# Mutational analysis of a nanobody against a Streptomyces peptidase inhibitor

The target is a peptidase inhibitor family I36 protein from Streptomyces.

Target sequence: MSMSTVLRKAGALAVAITAAITLGTSQAQATTAAGTVHGCPSGAFCIYPENAEWNNDVPSHIYWEGMYNLVDQYGHHYLLNNQTDGWVVDICRKYNGVDCPWYMVQGASWSLDLTEINSVVLRPRW

Starting nanobody (VHH), numbered sequentially along the chain: QVKLQQSGGGLVQPGGSLRLSCAASESVSNNSLMGWYRQAPGNQRELVATITFNGYTNYADSVKGRFTISRDNAKNTVYLQMNNLEPGDTAVYYCNLEGFSPEYGREDYWGQGTQVTVSS

Predicted structure:
Amino acid sequence: MSMSTVLRKAGALAVAITAAITLGTSQAQATTAAGTVHGCPSGAFCIYPENAEWNNDVPSHIYWEGMYNLVDQYGHHYLLNNQTDGWVVDICRKYNGVDCPWYMVQGASWSLDLTEINSVVLRPRW
Amino acid sequence: QVKLQQSGGGLVQPGGSLRLSCAASESVSNNSLMGWYRQAPGNQRELVATITFNGYTNYADSVKGRFTISRDNAKNTVYLQMNNLEPGDTAVYYCNLEGFSPEYGREDYWGQGTQVTVSS
């Protein structure tokens, strides 16, 4: 029931900003939506492609609250927890949010080998 | 091993203020969660406040509006400003550093504790 998909499409309004009519942006132009970091919308958790660092600020996967099974995610990826309100991301070894010995706090970023990671859970800390 | 050195605390009258400090012996990661817990005699240790590396804070309901947590990442130090203290705030206050990654494992460090006493 999230409006997040609509908001991410509204982020594509960078087309209107790149119009010659709009004046140039500052060094922070990549953060056109409040709280966007490396192309990861505020409120989201993002995974970037294998061995691509931030991939020119383009995540390969954008997740919103819930549990997600990871598919074909091998090797090292950049991860960014850009959620709000202190939400965390459980990093789980098994599918369906099972066996989650670690979690990412809000604002954390990792380079993590996802080969043995099979799901993530976006949840409140408590 | 990371060591947490606490300072501050003491005896104050109701309505008074104290500032607690807690310095980590090493740099902390961007996945670090620092916080303050407290324990009064006969009670379980309870959360007071936490702060993430990027400054997001969380407070127990009993201290909201009276306590402020902050951190200085360059000094690896977390602070707790305690205003309008009440007798119910009397406890030993413990600093905590929680860090977590697949590469480094679970880290959970505690400071030595600092007594705060609010005398009526």
């Amino acid at each position: 029931m999230s409006m997040s998909t609509v908001l991410r499409k509204a982020g594509a309004l960078a087309v209107a900003i790149t119009a010659a009519i709009t004046l140039g942006t500052s060094q922070a132009q990549a953060t056109t939506a409040a709280g966007t970091v490396h192309g990861c919308p505020s409120g989201a958790f993002c995974i970037y492609p294998e061995n691509a660092e931030w991939n020119n600020d383009v995540p390969s996967h954008i997740y919103w609250e819930g549990m997600y099974n990871l598919v074909d995610q091998y090797g090292h990826h950049y991860l960014l927890n850009n959620q709000t309100d202190g939400w965390v991301v459980d990093i789980c070894r098994k599918y369906n949010g099972v066996d989650c010995p670690w979690y990412m706090v809000q604002g954390a970023s990792w380079s993590l080998d996802l080969t043995e990671i099979n799901s993530v859970v976006l949840r409140p800390r408590w | 091993q990371v060591k947490l050195q606490q300072s501050g605390g003491g005896l104050v009258q109701p309505g008074g203020s104290l500032r607690l400090s807690c310095a980590a012996s090493e740099s902390v990661s961007n996945n670090s969660l620092m916080g303050w817990y407290r324990q009064a005699p006969g009670n379980q240790r309870e959360l007071v406040a936490t702060i993430t590396f990027n400054g997001y804070t969380n407070y127990a309901d009993s201290v909201k509006g009276r306590f402020t947590i902050s951190r200085d990442n360059a000094k690896n130090t977390v602070y707790l400003q305690m205003n309008n203290l009440e007798p119910g705030d009397t406890a030993v206050y413990y600093c905590n550093l929680e860090g977590f990654s697949p590469e480094y494992g679970r880290e959970d460090y505690w400071g030595q504790g600092t007594q705060v006493t609010v005398s009526s």

All structures and binding outcomes described here are computed predictions, not measurements.

## 1. L33N+F100L+P102S

The first design changes Leu33 in the binder's CDR1 and Phe100 and Pro102 in its CDR3. None has known contacts, because the starting nanobody, the initial parent, cannot be placed reliably on the target. The resulting design is predicted to be a looser binder than the parent.

Its placement is also uncertain, so no contact explains the decline. The mutations are dropped.

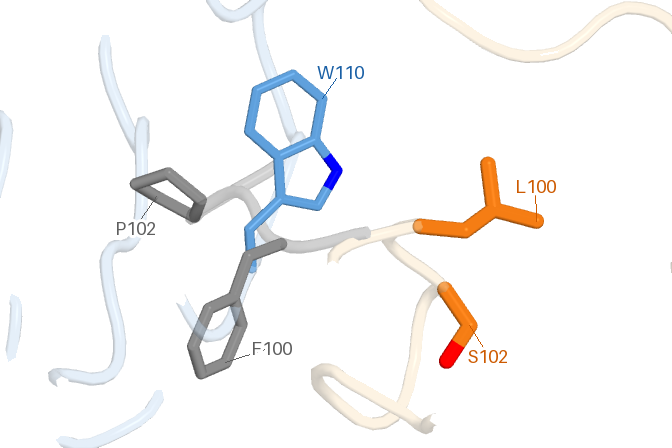
F100L and P102S near target Trp110, with the parent laid onto the new pose; old side chains are gray, new ones orange and target residues blue. Dashes in these pictures mark polar contacts in a single prediction; some don't hold up in repeat predictions, and the text doesn't count them.

## 2. N31A+Y56N+E103N

This design trims binder Asn31 in CDR1, removes the ring of Tyr56 in CDR2 and neutralizes Glu103 in CDR3, all without established partners in the parent. The prediction suggests poorer binding to the target.

No clear binding mode emerges, and the effect cannot be divided among the three mutations. The parent stays.

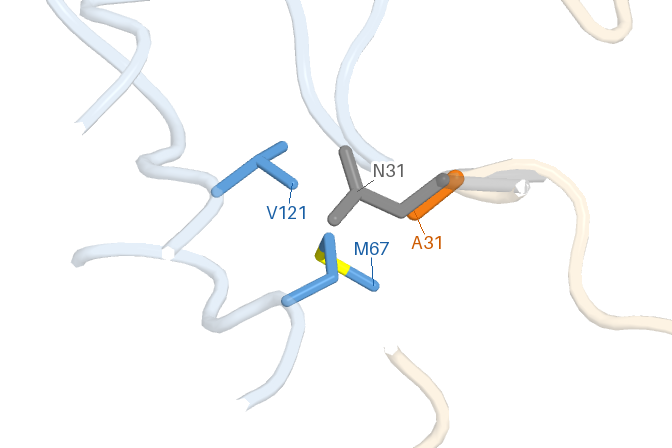
N31A with target Met67 and Val121, the parent superimposed on the new pose.

## 3. N31I

Binder Asn31, with no assigned contacts, is now changed alone to the branched, hydrophobic isoleucine. Engineered into the parent, N31I loosens predicted binding.

The complex remains ill-defined, with no evidence that the added hydrophobic surface finds a partner. Asn31 is retained.

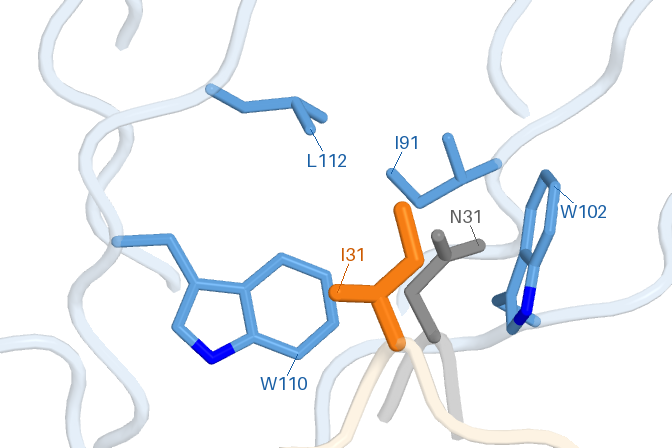
N31I with target Ile91, Trp102, Trp110 and Leu112, the parent laid onto the new pose.

## 4. N31H

The same binder asparagine becomes histidine, which can still form hydrogen bonds but carries a bulkier ring. For N31H, the model expects binding to fall.

There is again no dependable pose to interpret. Alone, neither a hydrophobic nor a larger polar replacement improves on asparagine, and the parent is unchanged.

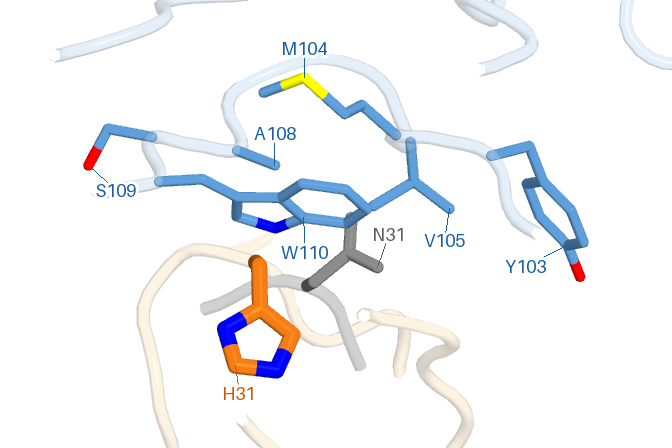
N31H among target Tyr103, Met104, Val105, Ala108, Ser109 and Trp110.

## 5. F100T+S101G

Two neighbors in the binder's CDR3, neither with defined contacts, are made smaller: Phe100 becomes threonine and Ser101 becomes glycine. In the prediction, F100T+S101G renders the binder stickier toward the target.

The nanobody now adopts a well-defined pose. Thr100 rests against target Tyr103, and their backbones share a hydrogen bond, while Gly101 grazes target Trp102 and Trp110. Glycine's small size and backbone freedom may let the loop settle beside these rings, although neither mutation is tested alone. This design becomes the parent.

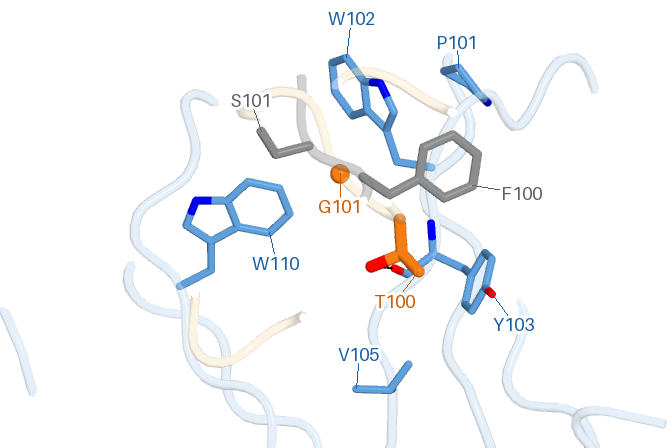
F100T and S101G beside target Pro101, Trp102, Tyr103, Val105 and Trp110.

## 6. E98W+P102I

In the new parent, binder Glu98 forms a hydrogen bond to target Tyr103 and a salt bridge with target Arg125. Binder Pro102 lies against target Trp102 and Trp110. With E98W+P102I, the design is predicted to be a far looser binder than the parent.

The defined pose disappears. Tryptophan cannot supply the salt bridge, and isoleucine lacks the ring that may hold CDR3 in shape against the target's tryptophans. Either change could be responsible, and neither is kept.

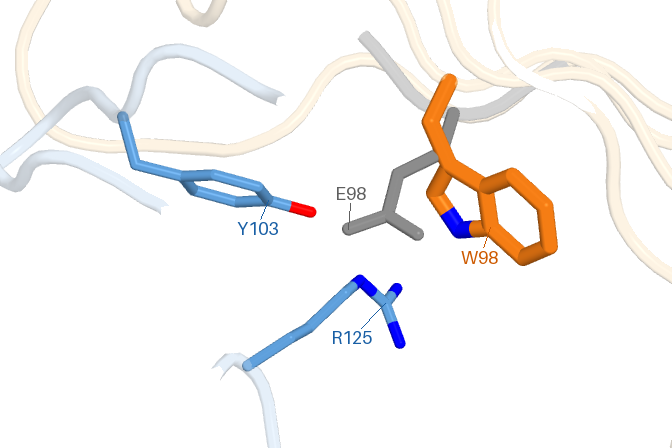
E98W with target Tyr103 and Arg125, the variant laid onto the parent's pose.

## 7. L33G+Y56T

Binder Leu33, which only brushes target Val105 and Arg125, becomes glycine. Binder Tyr56, which lies against target Asp85, Gly86 and Gln106, becomes threonine. Modelling the pair suggests much poorer binding.

The variant has no reliable placement. Threonine is probably too short to cover the target loops as the tyrosine ring does, and glycine may leave a gap or make CDR1 more mobile. The two effects are not separated, and the parent stands.

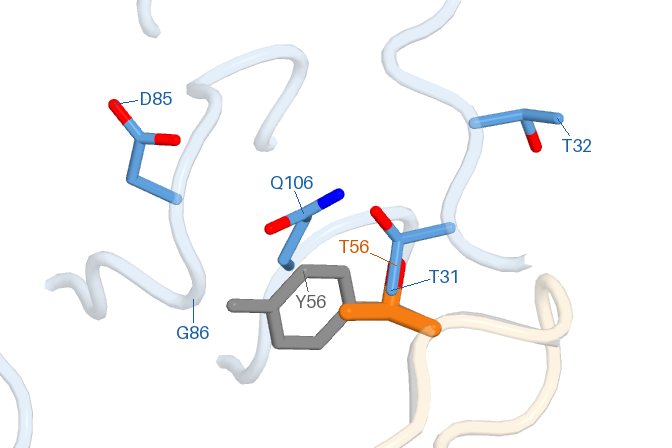
Y56T near target Asp85, Gly86 and Gln106, the variant superimposed on the parent's pose.

## 8. G101M

Binder Gly101, in light contact with target Trp102 and Trp110, receives a long, flexible side chain. Introduced into the parent, G101M weakens the computed binding.

The binding mode becomes uncertain. Methionine often packs well against aromatic rings, so the decline suggests that this position has little room or needs a backbone shape that favors glycine. Gly101 stays.

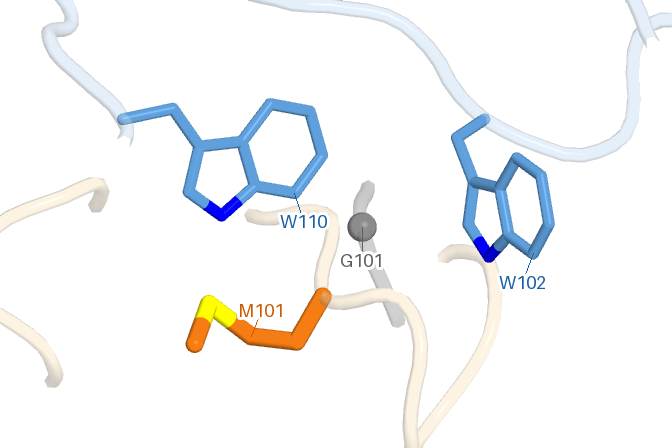
G101M beside target Trp102 and Trp110.

## 9. E98Q+T100M

This design removes the charge of binder Glu98, the partner of target Tyr103 and Arg125. It also lengthens binder Thr100, which meets Tyr103 through packing and a backbone hydrogen bond. For E98Q+T100M, the model expects binding to fall sharply.

No new contacts can be assigned. Glutamine keeps the shape of glutamate but cannot form its salt bridge, which may matter in this parent, though methionine could also contribute. Both mutations are discarded.

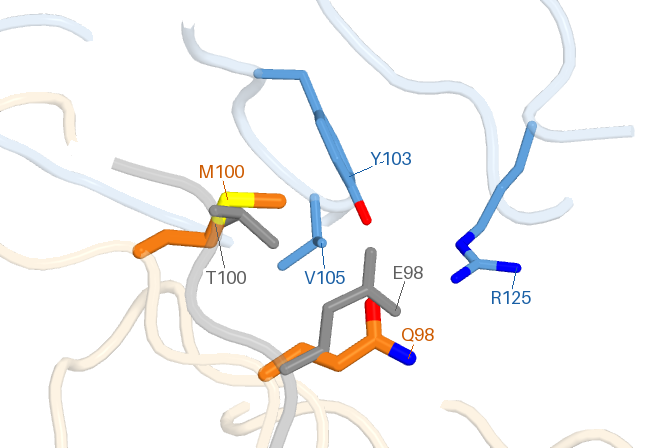
T100M and E98Q with target Tyr103, Val105 and Arg125, the variant laid onto the parent's pose.

## 10. Y56R+T100A

Arginine replaces binder Tyr56, which covers target Asp85, Gly86 and Gln106, and alanine replaces binder Thr100 beside target Tyr103. Together they make the binder far less sticky toward the target in the model.

Arginine could in principle pair with Asp85, but no trustworthy pose supports this. The loss of the flat tyrosine ring, reduced packing at position 100, or both may account for the result. The parent is retained.

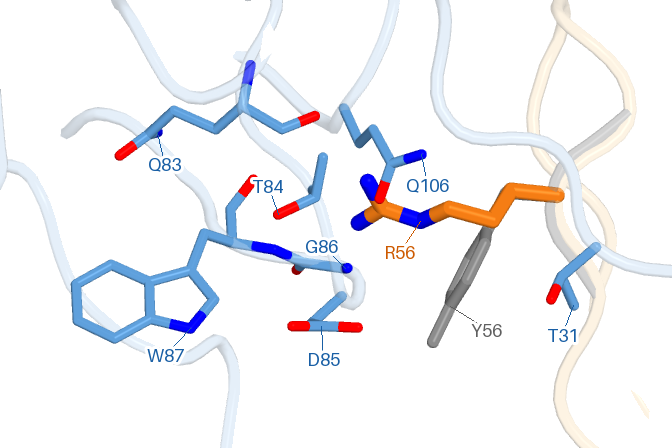
Y56R near target Thr84, Asp85, Gly86, Trp87 and Gln106, the variant overlaid on the parent's pose.

## 11. T52S+T100F

Binder Thr52 in CDR2, which sits against target Val105, loses a methyl group. Binder Thr100, next to target Tyr103, reverts to phenylalanine. The resulting design is a looser predicted binder than the parent.

Its position on the target is unresolved. Serine may weaken a small hydrophobic contact with Val105, or phenylalanine may fit poorly in this particular sequence context. The paired change cannot distinguish these, and it is not carried forward.

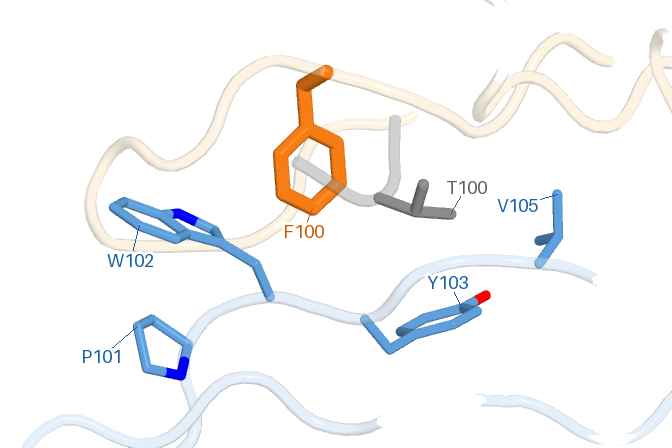
T100F with target Pro101, Trp102, Tyr103 and Val105, the variant laid onto the parent's pose.

## 12. N30G

Binder Asn30 in CDR1 contacts target Ala108 and forms hydrogen bonds to the backbone and side chain of target Ser109. Modelling its replacement by glycine suggests essentially unchanged binding.

Gly30 only skims target Gly107, Ala108 and Ser109, while binder Leu33 now packs against target Arg125. The lost hydrogen bonds may be worth little, since water can satisfy the same groups, or the new packing may offset them. Without a clear gain, the parent keeps Asn30.

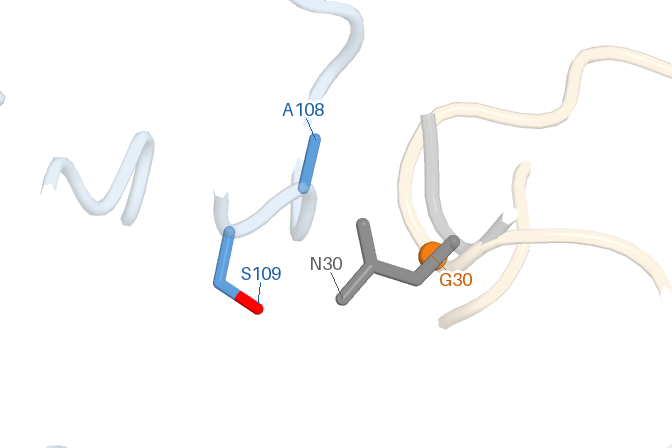
N30G beside target Ala108 and Ser109.

## 13. T100D+G101S

Binder Thr100, which lies along target Tyr103, becomes aspartate, and binder Gly101, close to target Trp102 and Trp110, reverts to serine. Built into the parent, T100D+G101S greatly loosens predicted binding.

The model no longer settles on a pose. A carboxylate is probably costly to bury against this aromatic surface, and serine may restrict the loop, as proposed for methionine at position 101. Their separate effects are unknown, and both are dropped.

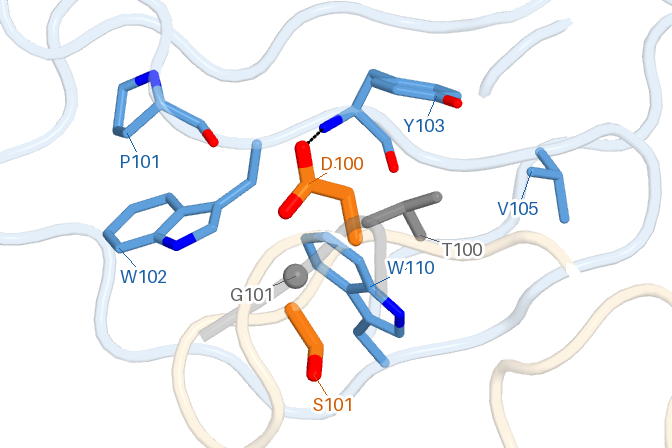
T100D and G101S near target Pro101, Trp102, Tyr103, Val105 and Trp110.

## 14. L33Y

Binder Leu33, in marginal contact with target Val105 and Arg125, is enlarged to tyrosine. For L33Y, the model expects binding to rise.

Tyr33 packs among target Val88, Tyr103, Val105 and Arg125 and forms a hydrogen bond to the backbone of target Gly86. It appears to fill space that leucine leaves open, with a ring for the nonpolar surfaces and a hydroxyl for the backbone. Nearby, binder Asn31 shifts its packing from target Ala108 to Val105, and binder Asn30 loses its hydrogen bonds to target Ser109, again suggesting that they are dispensable. This design becomes the parent.

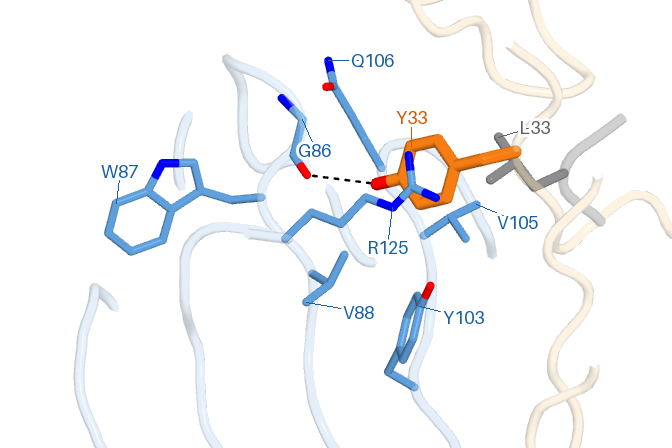
L33Y among target Gly86, Val88, Tyr103, Val105 and Arg125.

## 15. N58Y+G99S+T100F

Binder Asn58 in CDR2, which just reaches target Trp126, becomes tyrosine, and binder Gly99, without a consistent target contact, becomes serine. Binder Thr100, which touches target Tyr103 and bonds to its backbone, returns to phenylalanine. The combination renders the binder far stickier toward the target in the prediction.

Tyr58 packs against target Trp126, and Phe100 spans target Trp102, Tyr103 and Val105, while Ser99 still has no steady partner. Elsewhere, binder Asn30 regains hydrogen bonding to target Ser109, binder Asn31 returns to target Ala108, and binder Tyr33 gains a hydrogen bond to target Arg125. Binder Glu98 loses its links to target Tyr103 and Arg125, and binder Arg106 no longer rests on Tyr103.

Broader aromatic packing plausibly outweighs these losses, although no single mutation can be credited. Phe100 also occurs in the starting nanobody and design 11, so its value may depend on the surrounding residues. All three mutations are kept.

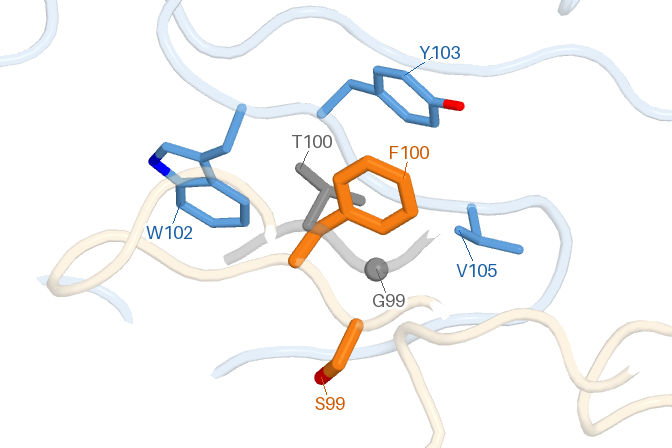
T100F and G99S with target Trp102, Tyr103 and Val105.

## Final design and interface preferences

Design 15 is the best overall and is predicted to bind far better than the starting nanobody. Because position 100 has reverted, its net change is L33Y+N58Y+G99S+S101G.

Final sequence: QVKLQQSGGGLVQPGGSLRLSCAASESVSNNSYMGWYRQAPGNQRELVATITFNGYTYYADSVKGRFTISRDNAKNTVYLQMNNLEPGDTAVYYCNLESFGPEYGREDYWGQGTQVTVSS

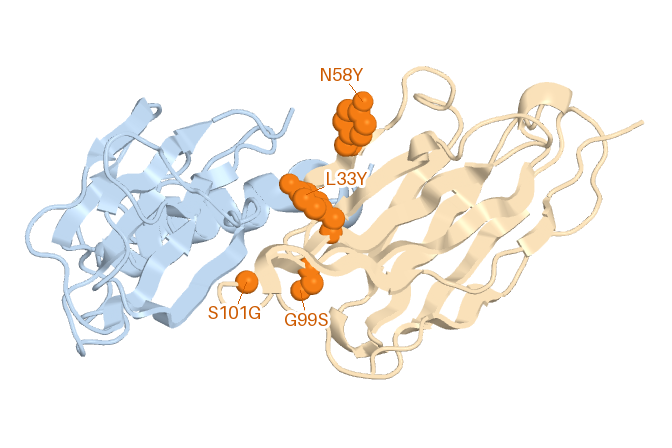
The whole final complex, with the target in pale blue, the binder in pale orange and side chains that differ from the start as orange spheres.

The predictions favor a binder that covers the target's Trp102, Tyr103, Val105, Trp110 and Trp126 with ring-bearing side chains. In CDR1, the best-supported choice is tyrosine at position 33, which reaches target Tyr103, Val105 and Arg125 and improves predicted binding as a single mutation. Position 31 suits a compact polar residue: Asn31 bonds to the backbone of target Tyr103 and Val105 while fitting against Met104, Ala108 and Trp110. Position 30 is more tolerant.

In CDR2, the favored residues are Tyr56 against target Asp85, Gly86 and Gln106, Tyr58 against target Trp126, and Thr52 against target Val105. Untested supporting contacts come from binder Thr50 to target Arg125, Asn54 to target Gly107, and framework Leu47 to target Trp126.

In CDR3, the predictions favor glycine at position 101, followed by Pro102 against target Trp102, Trp110 and Leu112. Position 100 takes an uncharged side chain that packs against target Tyr103, either threonine or, in the final context, phenylalanine. The salt bridge from binder Glu98 is absent in the best design and so appears not to be essential.

Single mutations argue against isoleucine or histidine at binder position 31 and methionine at 101. With less certainty, because the mutations come in combinations, the predictions also disfavor shrinking residues 33 or 52, replacing Tyr56, Glu98 or Pro102, and placing a negative charge at position 100.